The target is a DapH/DapD/GlmU-related protein from Actinomycetes, or possibly one domain of it. Its binding site is built mainly from strands and loops, with a small contribution from helix, and offers a mixture of nonpolar side chains, lysines and exposed backbone.

Target sequence: MDGTIGDWALIGMGVQIVGRSDHLSSDIGVPIVRGTWVGDRAASRKDAVHIGIDVWIGAGSIVMSGISIGDGSIVASGSVVVRDVPPFSIVGGNPAKVLKQRFANTEDQQRHLAKLAALAP

The binder is an antibody Fv with a heavy chain (HC) and a light chain (LC).

Starting design: VH: EVQLVQSGAEVKKPGSSVKVSCKASGGTDSIVWDSWVRQAPGQGLEWMGAILMEPGSPNYAQKFQGRVTITADESTSTAYMELSSLRSEDTAVYYCAREDLLEAEGEYWGQGTLVTVSS VL: NFMLTQPHSVSESPGKTVTISCTRSSGSIDDFFVQWYQQRPGSAPTTVIYEDSKRPSGVPDRFSGSIDSSSNSASLTISGLKTEDEADYYCQSYDYSTSEMIFGGGTKLTVL

A model of the two together, with the target as the first chain:
Amino acid sequence: MDGTIGDWALIGMGVQIVGRSDHLSSDIGVPIVRGTWVGDRAASRKDAVHIGIDVWIGAGSIVMSGISIGDGSIVASGSVVVRDVPPFSIVGGNPAKVLKQRFANTEDQQRHLAKLAALAP
Amino acid sequence: EVQLVQSGAEVKKPGSSVKVSCKASGGTDSIVWDSWVRQAPGQGLEWMGAILMEPGSPNYAQKFQGRVTITADESTSTAYMELSSLRSEDTAVYYCAREDLLEAEGEYWGQGTLVTVSS
Amino acid sequence: NFMLTQPHSVSESPGKTVTISCTRSSGSIDDFFVQWYQQRPGSAPTTVIYEDSKRPSGVPDRFSGSIDSSSNSASLTISGLKTEDEADYYCQSYDYSTSEMIFGGGTKLTVL
């Protein structure tokens, strides 16, 4: 598996996943419209991207390969994500920074995840 | 162009609660973060807490933990802030402010709601 | 929580340039974006700078924001001052450890 996308994820138009180790020749990912990842095949497992459950990646964002975007996180449109995104974080900018945290504490994070699990079959 | 319209001014007695509403016009498929900020007469801005309009727990400033409740109704595009156990020092103008996380521009602010706490 | 320290007041003549500082007491100013708000008397605040240096639509380009890592501070610079710029100005940043938005104490700008 070259990468994973968790349940409830939404990936905006024009989101790109790009490689960190061979920037121009082998690293360009091609996301599919409407939030479906069909990932590329050239990358090794260490270049894999993990996108957690309940993640929203705003349109036009660029995500470096080999990182994880934690569960429940939101990437504002047009961001350039160059490092792991902690769970339940709202990030934005180029390079992206944490703008704010979606939930104040881990109990609320777990409660949210439990509600989503109850909705999935 | 988002417009935020808040509920009207209120006069409250010490020990009671107040609930201020903030309704947005021009709803869209967007992810919005609504903050509540207050300003006592002659004082600066003080952040109270926020909520993401889609389901999630609100975040509260430590100072207000236990007295403030922030909620949202996505179907009406309305956020609410309730402050309990009111004291005279809670007399302030209460603002809501909205950030649209998909439009990457600054916040829009409501007109403010004056809450006066007096005996 | 860290503090954001601003001068209590500044004044300057129309047509001149003023700079309002915003110094972070602990942690790095670089770690989280700084916003700036303008509040005219009797009005709600409005955003004049977000993400350190960006202007919302409708904010004149004579407003600029900057970060100085060496002094651990942000600055709002207003050039070509107009009497309509007379207002209170607040900086704001994020405290990750407490999940709170932190405002500076505010600066009253007088245009004489």

All structures and binding outcomes here are computed predictions, presumably sensible but never measured. Residues are numbered sequentially along each chain rather than by an antibody scheme, and those without an HC or LC prefix belong to the target. Each step mutates the best design so far, called the parent.

Step 1 combines HC I31L, HC N59L and LC F32I. In the parent, HC I31 lies against W56 and I74, HC N59 hydrogen-bonds to the backbone of Q101 and A104, and LC F32 covers V98. The variant's predicted affinity comes out far behind the parent's. No reliable pose emerges. Leucine cannot reproduce the side-chain hydrogen bonds of asparagine, but its share of the loss is unknown.

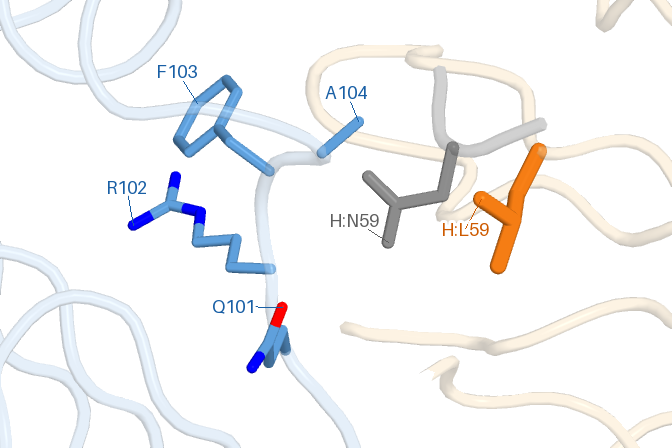
HC N59L beside target Q101, R102, F103 and A104, with the old side chain gray, the new one orange and the target blue. Here and below, any dashes link polar atoms that lie close in one sampled model; some don't hold up in repeat predictions, and the text doesn't count them.

Step 2 introduces HC L101K, HC L102I and LC D30P. HC L101 contacts I90, HC L102 contacts W56 and bonds to S77 through its backbone, and the LC D30 backbone bonds to K97. With these mutations, the binder is predicted to hold the target much less firmly. Its placement is uncertain, though a charge beside nonpolar I90 and a proline constraining a bonded backbone are both plausible liabilities.

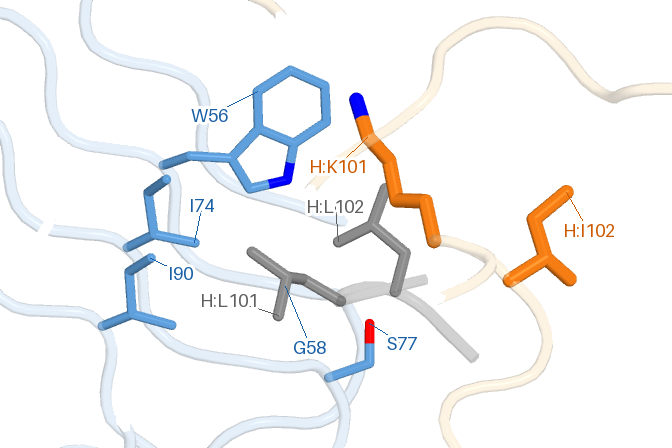
HC L101K and HC L102I, overlaid on the parent's pose, near target W56, S77 and I90.

Step 3 makes HC I31V, HC L101V and LC Y94K. The HC positions touch W56, I74 and I90, while LC Y94 lies along L99, K100 and Q101 and hydrogen-bonds to Q101. The modelled effect on binding is strongly detrimental, and the new contacts cannot be assigned. The shorter valines may underfill the nonpolar patch, and the lysine may be repelled by K100.

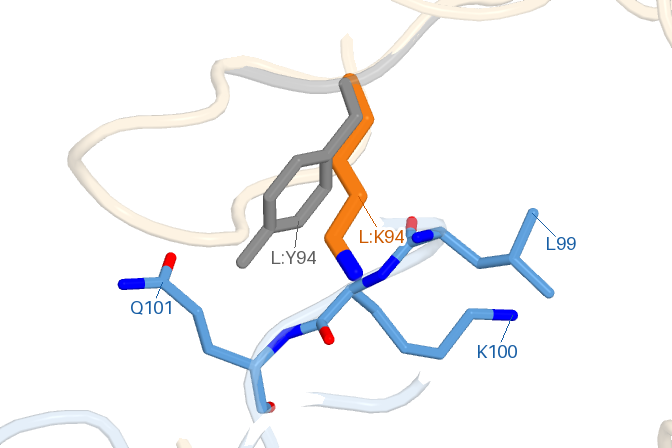
LC Y94K, overlaid on the parent's pose, with target L99, K100 and Q101.

Step 4 brings in HC W33F, LC Y94D and LC M101E. Each original side chain rests against K100, and HC W33 also reaches I90. Predicted binding comes out far weaker than for the parent, with no dependable structure. Although acids can complement a lysine's charge, they may be poor substitutes for the aromatic and nonpolar groups around its hydrocarbon stem.

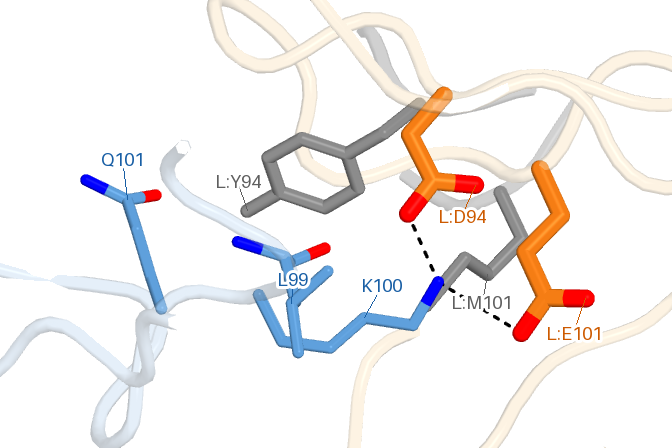
LC Y94D and LC M101E with target L99, K100 and Q101.

Step 5 joins HC E54N and LC F33Y to LC Y94D. HC E54 has no persistent contact, LC F33 meets G93, K97 and L99, and LC Y94 spans L99 to Q101. Swapping these in is expected to leave a much weaker binder, whose pose is unresolved. Removal of the LC Y94 ring is shared with steps 3 and 4, which makes it a suspect without isolating it.

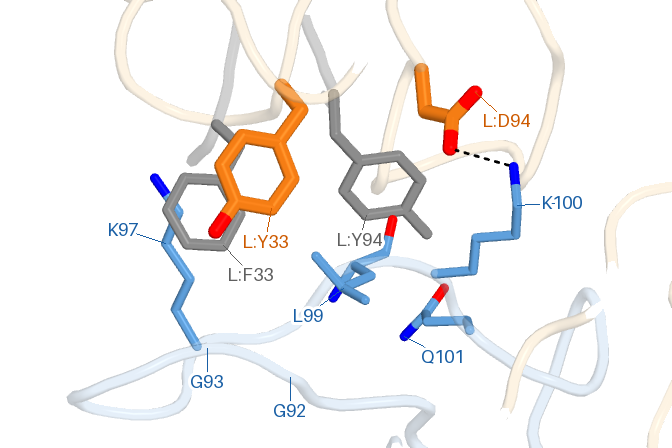
LC F33Y and LC Y94D near target G93, K97, L99, K100 and Q101.

Step 6 tests HC G56S, LC F33Y and LC Y96S. HC G56 grazes F103, LC F33 sits against G93, K97 and L99, and LC Y96 touches V98 and Q101. In computed affinity the variant falls far behind the parent. No trustworthy contacts are available to explain this. One possibility is that the CDR-H2 loop needs a backbone shape that glycine adopts more easily than serine.

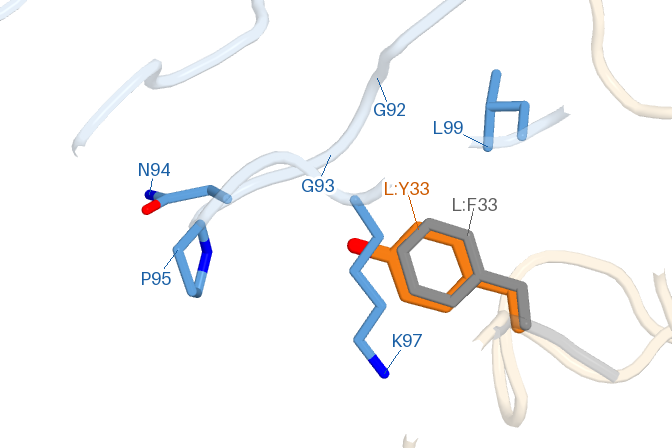
LC F33Y, overlaid on the parent's pose, near target G93, N94, P95 and K97.

Step 7 applies HC I31W, LC F33L and LC Y94Q. The isoleucine faces W56 and I74, and the LC aromatic rings both border L99. The binder is modelled as holding the target far less firmly, and it cannot be placed with confidence. Tryptophan may crowd W56, while the LC mutations remove flat surfaces that probably fit the target strand.

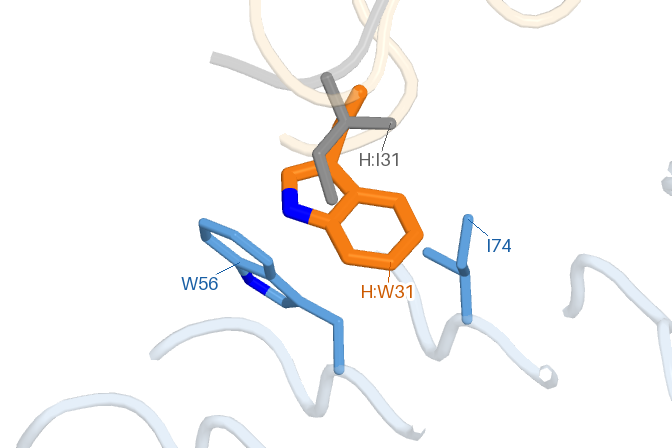
HC I31W, overlaid on the parent's pose, beside target W56 and I74.

Step 8 combines LC F32Q, LC F33Y and LC Y96S. LC F32 and LC Y96 both contact V98, and LC F33 contacts G93, K97 and L99. The predicted effect on binding is favorable, and this variant becomes the parent. LC Q32 now hydrogen-bonds to the V98 backbone. LC Y33 stays against G93 and K97 and adds hydrogen bonds to the backbone of N94 and P95, while LC S96 touches V98 and L99 and bonds to Q101 through its own backbone.

Elsewhere, HC P55 and HC S57 gain hydrogen bonds to R102 and A104, respectively, while HC N59 loses its bonds and HC L102 leaves W56. Pairing polar side chains with exposed target backbone probably helps. Step 6 shares LC F33Y and LC Y96S, so the contrast points to the presence of LC F32Q, the absence of HC G56S, or both.

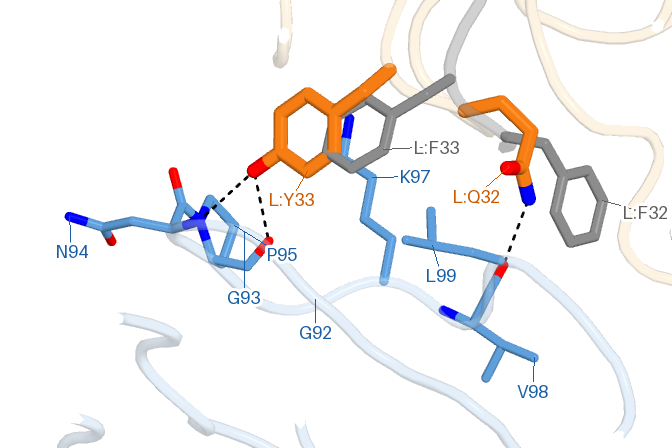
LC F33Y and LC F32Q near target G93, N94, P95, K97 and V98.

Step 9 introduces HC W33Y, HC P55F and HC L102M. HC W33 contacts I90 and K100, HC P55 touches H112, and the HC L102 backbone bonds to S77. Computed binding comes out weaker than for the parent. HC Y33 keeps the same partners, HC F55 meets W56 instead of H112, and HC M102 adds G58. HC N59 parts from A104 and LC S96 from L99, suggesting that the new packing disturbs the fit elsewhere.

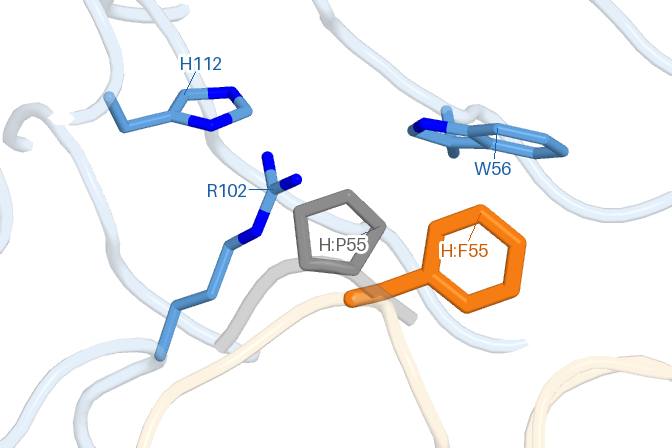
HC P55F with target W56, R102 and H112.

Step 10 makes LC Q32L, LC Y94D and LC S96Y. LC Q32 bonds to the V98 backbone, LC Y94 rests on K100, and LC S96 touches V98 and L99 and bonds to Q101. The exchange is predicted to leave a weaker binder. LC D94 forms a salt bridge with K100 and the LC L32 backbone bonds to K97, but the bond to V98 is gone and LC Y96 retains only V98 packing. The added charge pair apparently does not repay these losses.

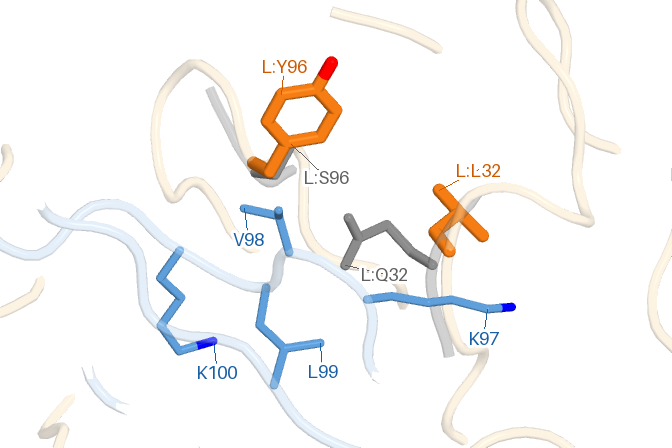
LC S96Y and LC Q32L along target K97, V98, L99 and K100.

Step 11 tests HC L101W, HC E103I and LC Y94W. HC L101 fits against I74 and I90 and pairs backbone to backbone with S77, HC E103 skims S77, and LC Y94 contacts K100. The variant's predicted affinity trails the parent's by a wide margin. No pose is credible, so crowding by the bulky tryptophans is only a conjecture.

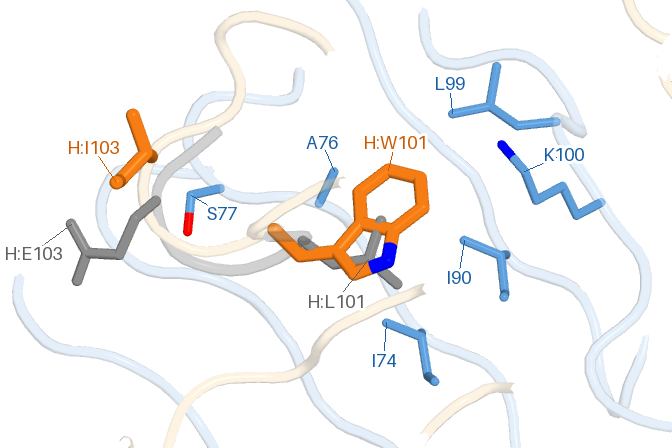
HC L101W and HC E103I near target I74, A76, S77 and I90.

Step 12 combines HC P58A and HC N59G with LC Y94W. HC N59 contacts A104, which HC P58 only brushes, and LC Y94 lies on K100. With these changes, the binder is expected to hold the target much less firmly. LC W94 spreads over L99, K100, Q101 and F103, and HC W33 gains a bond to Q101, but the smaller HC residues merely graze F103. HC P55 loses its bond to R102, and HC S57 its bond to A104 and packing on D108. A loosened CDR-H2 may outweigh the broader aromatic contact.

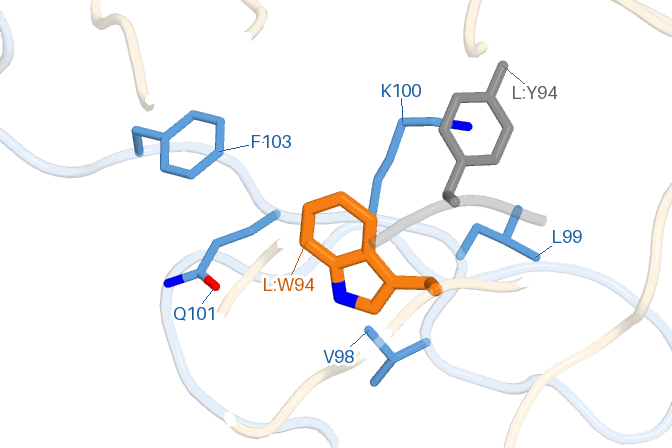
LC Y94W with target L99, K100, Q101 and F103.

Step 13 applies HC W33Y, HC S57V and LC D95Y. HC W33 contacts I90 and K100, HC S57 hydrogen-bonds to D108 and the A104 backbone, and LC D95 scarcely reaches L99. The computed effect is strongly detrimental. HC Y33 keeps its partners, LC Y95 finds none, and HC V57 touches only F103, while HC P55 trades R102 and H112 for F103. Valine has no hydroxyl to offer D108, a likely cost, although HC W33Y also appears in the step 9 loss.

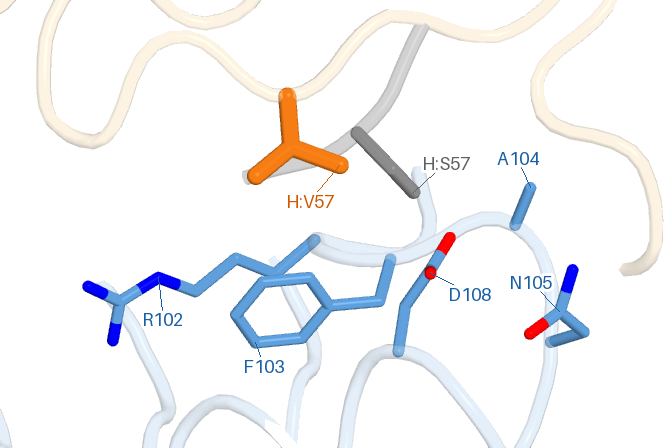
HC S57V near target F103, A104 and D108.

Step 14 introduces HC I31N, HC E99D and HC L102M. HC I31 contacts W56 and I74, HC E99 forms a salt bridge with K100, and the HC L102 backbone bonds to S77. Predicted binding comes out stronger than for the parent, and all three mutations are carried forward. HC N31 keeps W56 but not I74, HC D99 preserves the salt bridge with a shorter side chain, and HC M102 reaches W56 while retaining the S77 bond. HC P55 loses its bond to R102, and LC S96 its contact with L99.

Flexible methionine may settle well against the W56 ring. However, the same mutation meets G58 instead in the weaker step 9 variant, so any benefit seems to depend on its neighbors, and no single mutation can be credited.

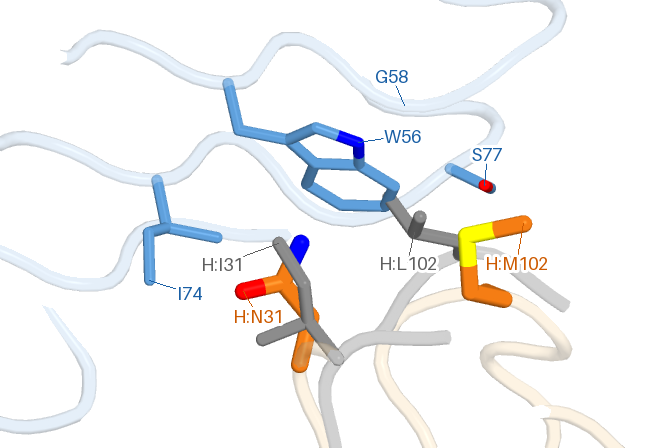
HC L102M and HC I31N with target W56, G58, I74 and S77.

Step 15 makes HC L101F, LC Y33R and LC S96G. HC L101 sits against A76 and I90, LC Y33 contacts G93 and K97 and bonds to N94 and P95, and LC S96 engages V98 and Q101. These swaps are predicted to leave a far weaker binder, without a well-defined pose. Phenylalanine may be too large for its niche, arginine may be repelled by K97, and glycine may slacken CDR-L3.

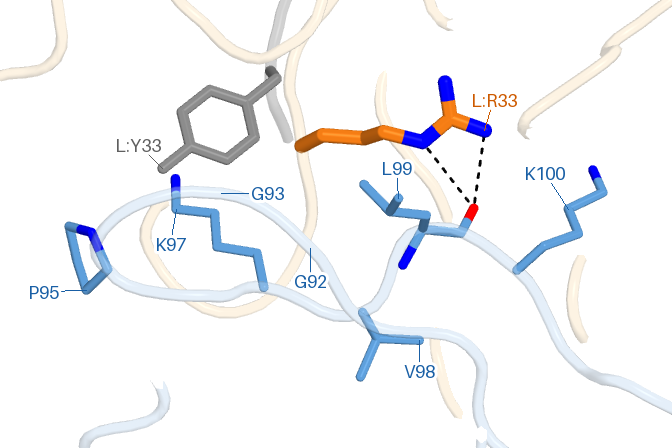
LC Y33R near target G93, P95, K97 and L99.

Step 16 tests HC S57T, HC N59S and LC S99I. HC S57 touches F103 and bonds to D108, HC N59 contacts A104, and LC S99 touches K100 and bonds to the Q101 backbone. The variant's modelled affinity comes out far behind the parent's, and its contacts are indeterminate. Branched side chains may fit poorly where the serines sit, as HC S57V also suggests, and isoleucine lacks a hydrogen-bonding side chain.

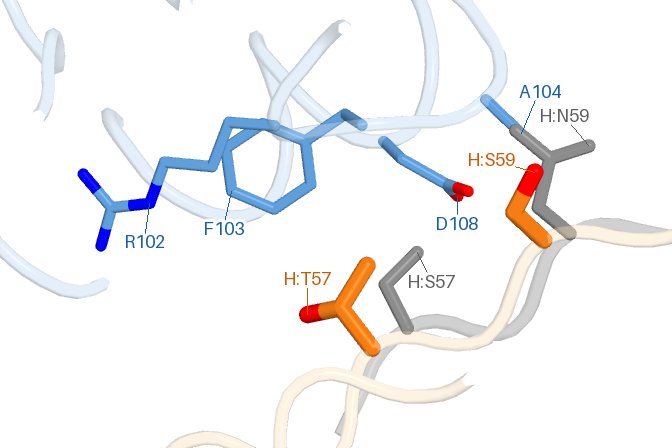
HC S57T and HC N59S, overlaid on the parent's pose, near target F103, A104 and D108.

Step 17 combines HC N59Y, HC A104Y and LC S96L. HC N59 contacts target A104, HC A104 lightly touches S77, and LC S96 engages V98 and Q101. The binder is predicted to hold the target much less firmly. Every replacement adds bulk, so crowding is plausible, but there is no reliable pose to confirm it.

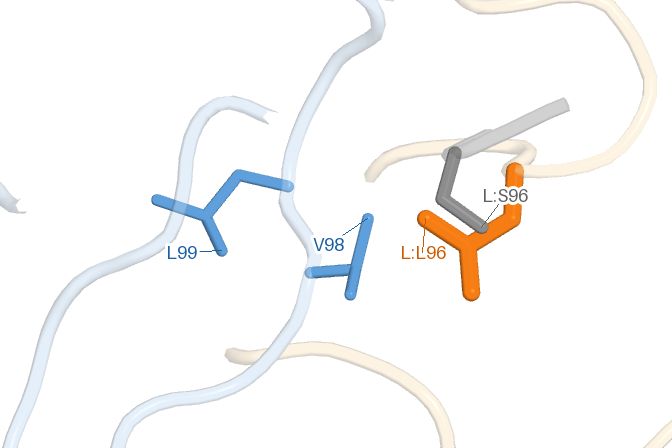
LC S96L beside target V98 and L99.

The best design overall is the step 14 variant, carrying HC I31N, HC E99D, HC L102M, LC F32Q, LC F33Y and LC Y96S. It is predicted to bind more strongly than the starting design, and its interface is modelled with moderate confidence.

Final design: VH: EVQLVQSGAEVKKPGSSVKVSCKASGGTDSNVWDSWVRQAPGQGLEWMGAILMEPGSPNYAQKFQGRVTITADESTSTAYMELSSLRSEDTAVYYCARDDLMEAEGEYWGQGTLVTVSS VL: NFMLTQPHSVSESPGKTVTISCTRSSGSIDDQYVQWYQQRPGSAPTTVIYEDSKRPSGVPDRFSGSIDSSSNSASLTISGLKTEDEADYYCQSYDSSTSEMIFGGGTKLTVL

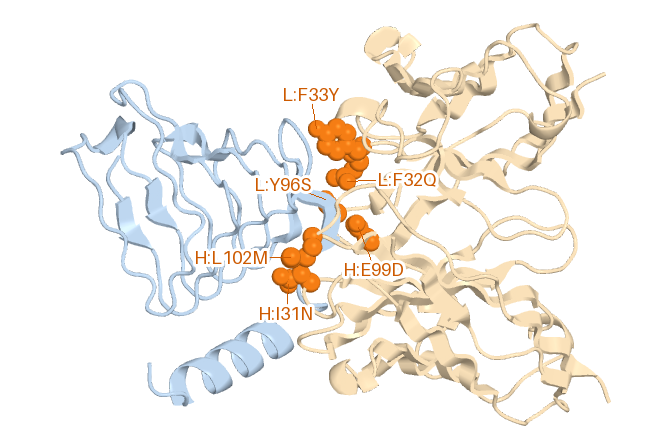
The final complex, with the target pale blue, the binder pale orange and side chains that differ from the start as orange spheres.

Against this target, the predictions favor hydrogen bonds to the exposed backbone between N94 and Q101, supplied by the amide of LC Q32 and the hydroxyls of LC Y33 and LC S99, with a small LC S96 alongside. They favor surrounding K100 with the rings of HC W33 and LC Y94 and pairing its charge with an acid, here HC D99. The nonpolar patch appears to suit medium-sized side chains, with HC L101 on A76 and I90 and HC M102 on W56, both bonded through their backbones to S77. Near F103, A104 and D108, the preferred residues are the compact, polar HC S57 and HC N59.

Because mutations always come in groups, the cautions about individual positions are provisional. The predictions argue against charging or resizing HC L101, replacing LC Y94, HC W33 or HC N59, and putting branched side chains in place of the interface serines. An extra salt bridge or a larger ring does not appear to compensate when existing hydrogen bonds are lost in the same design.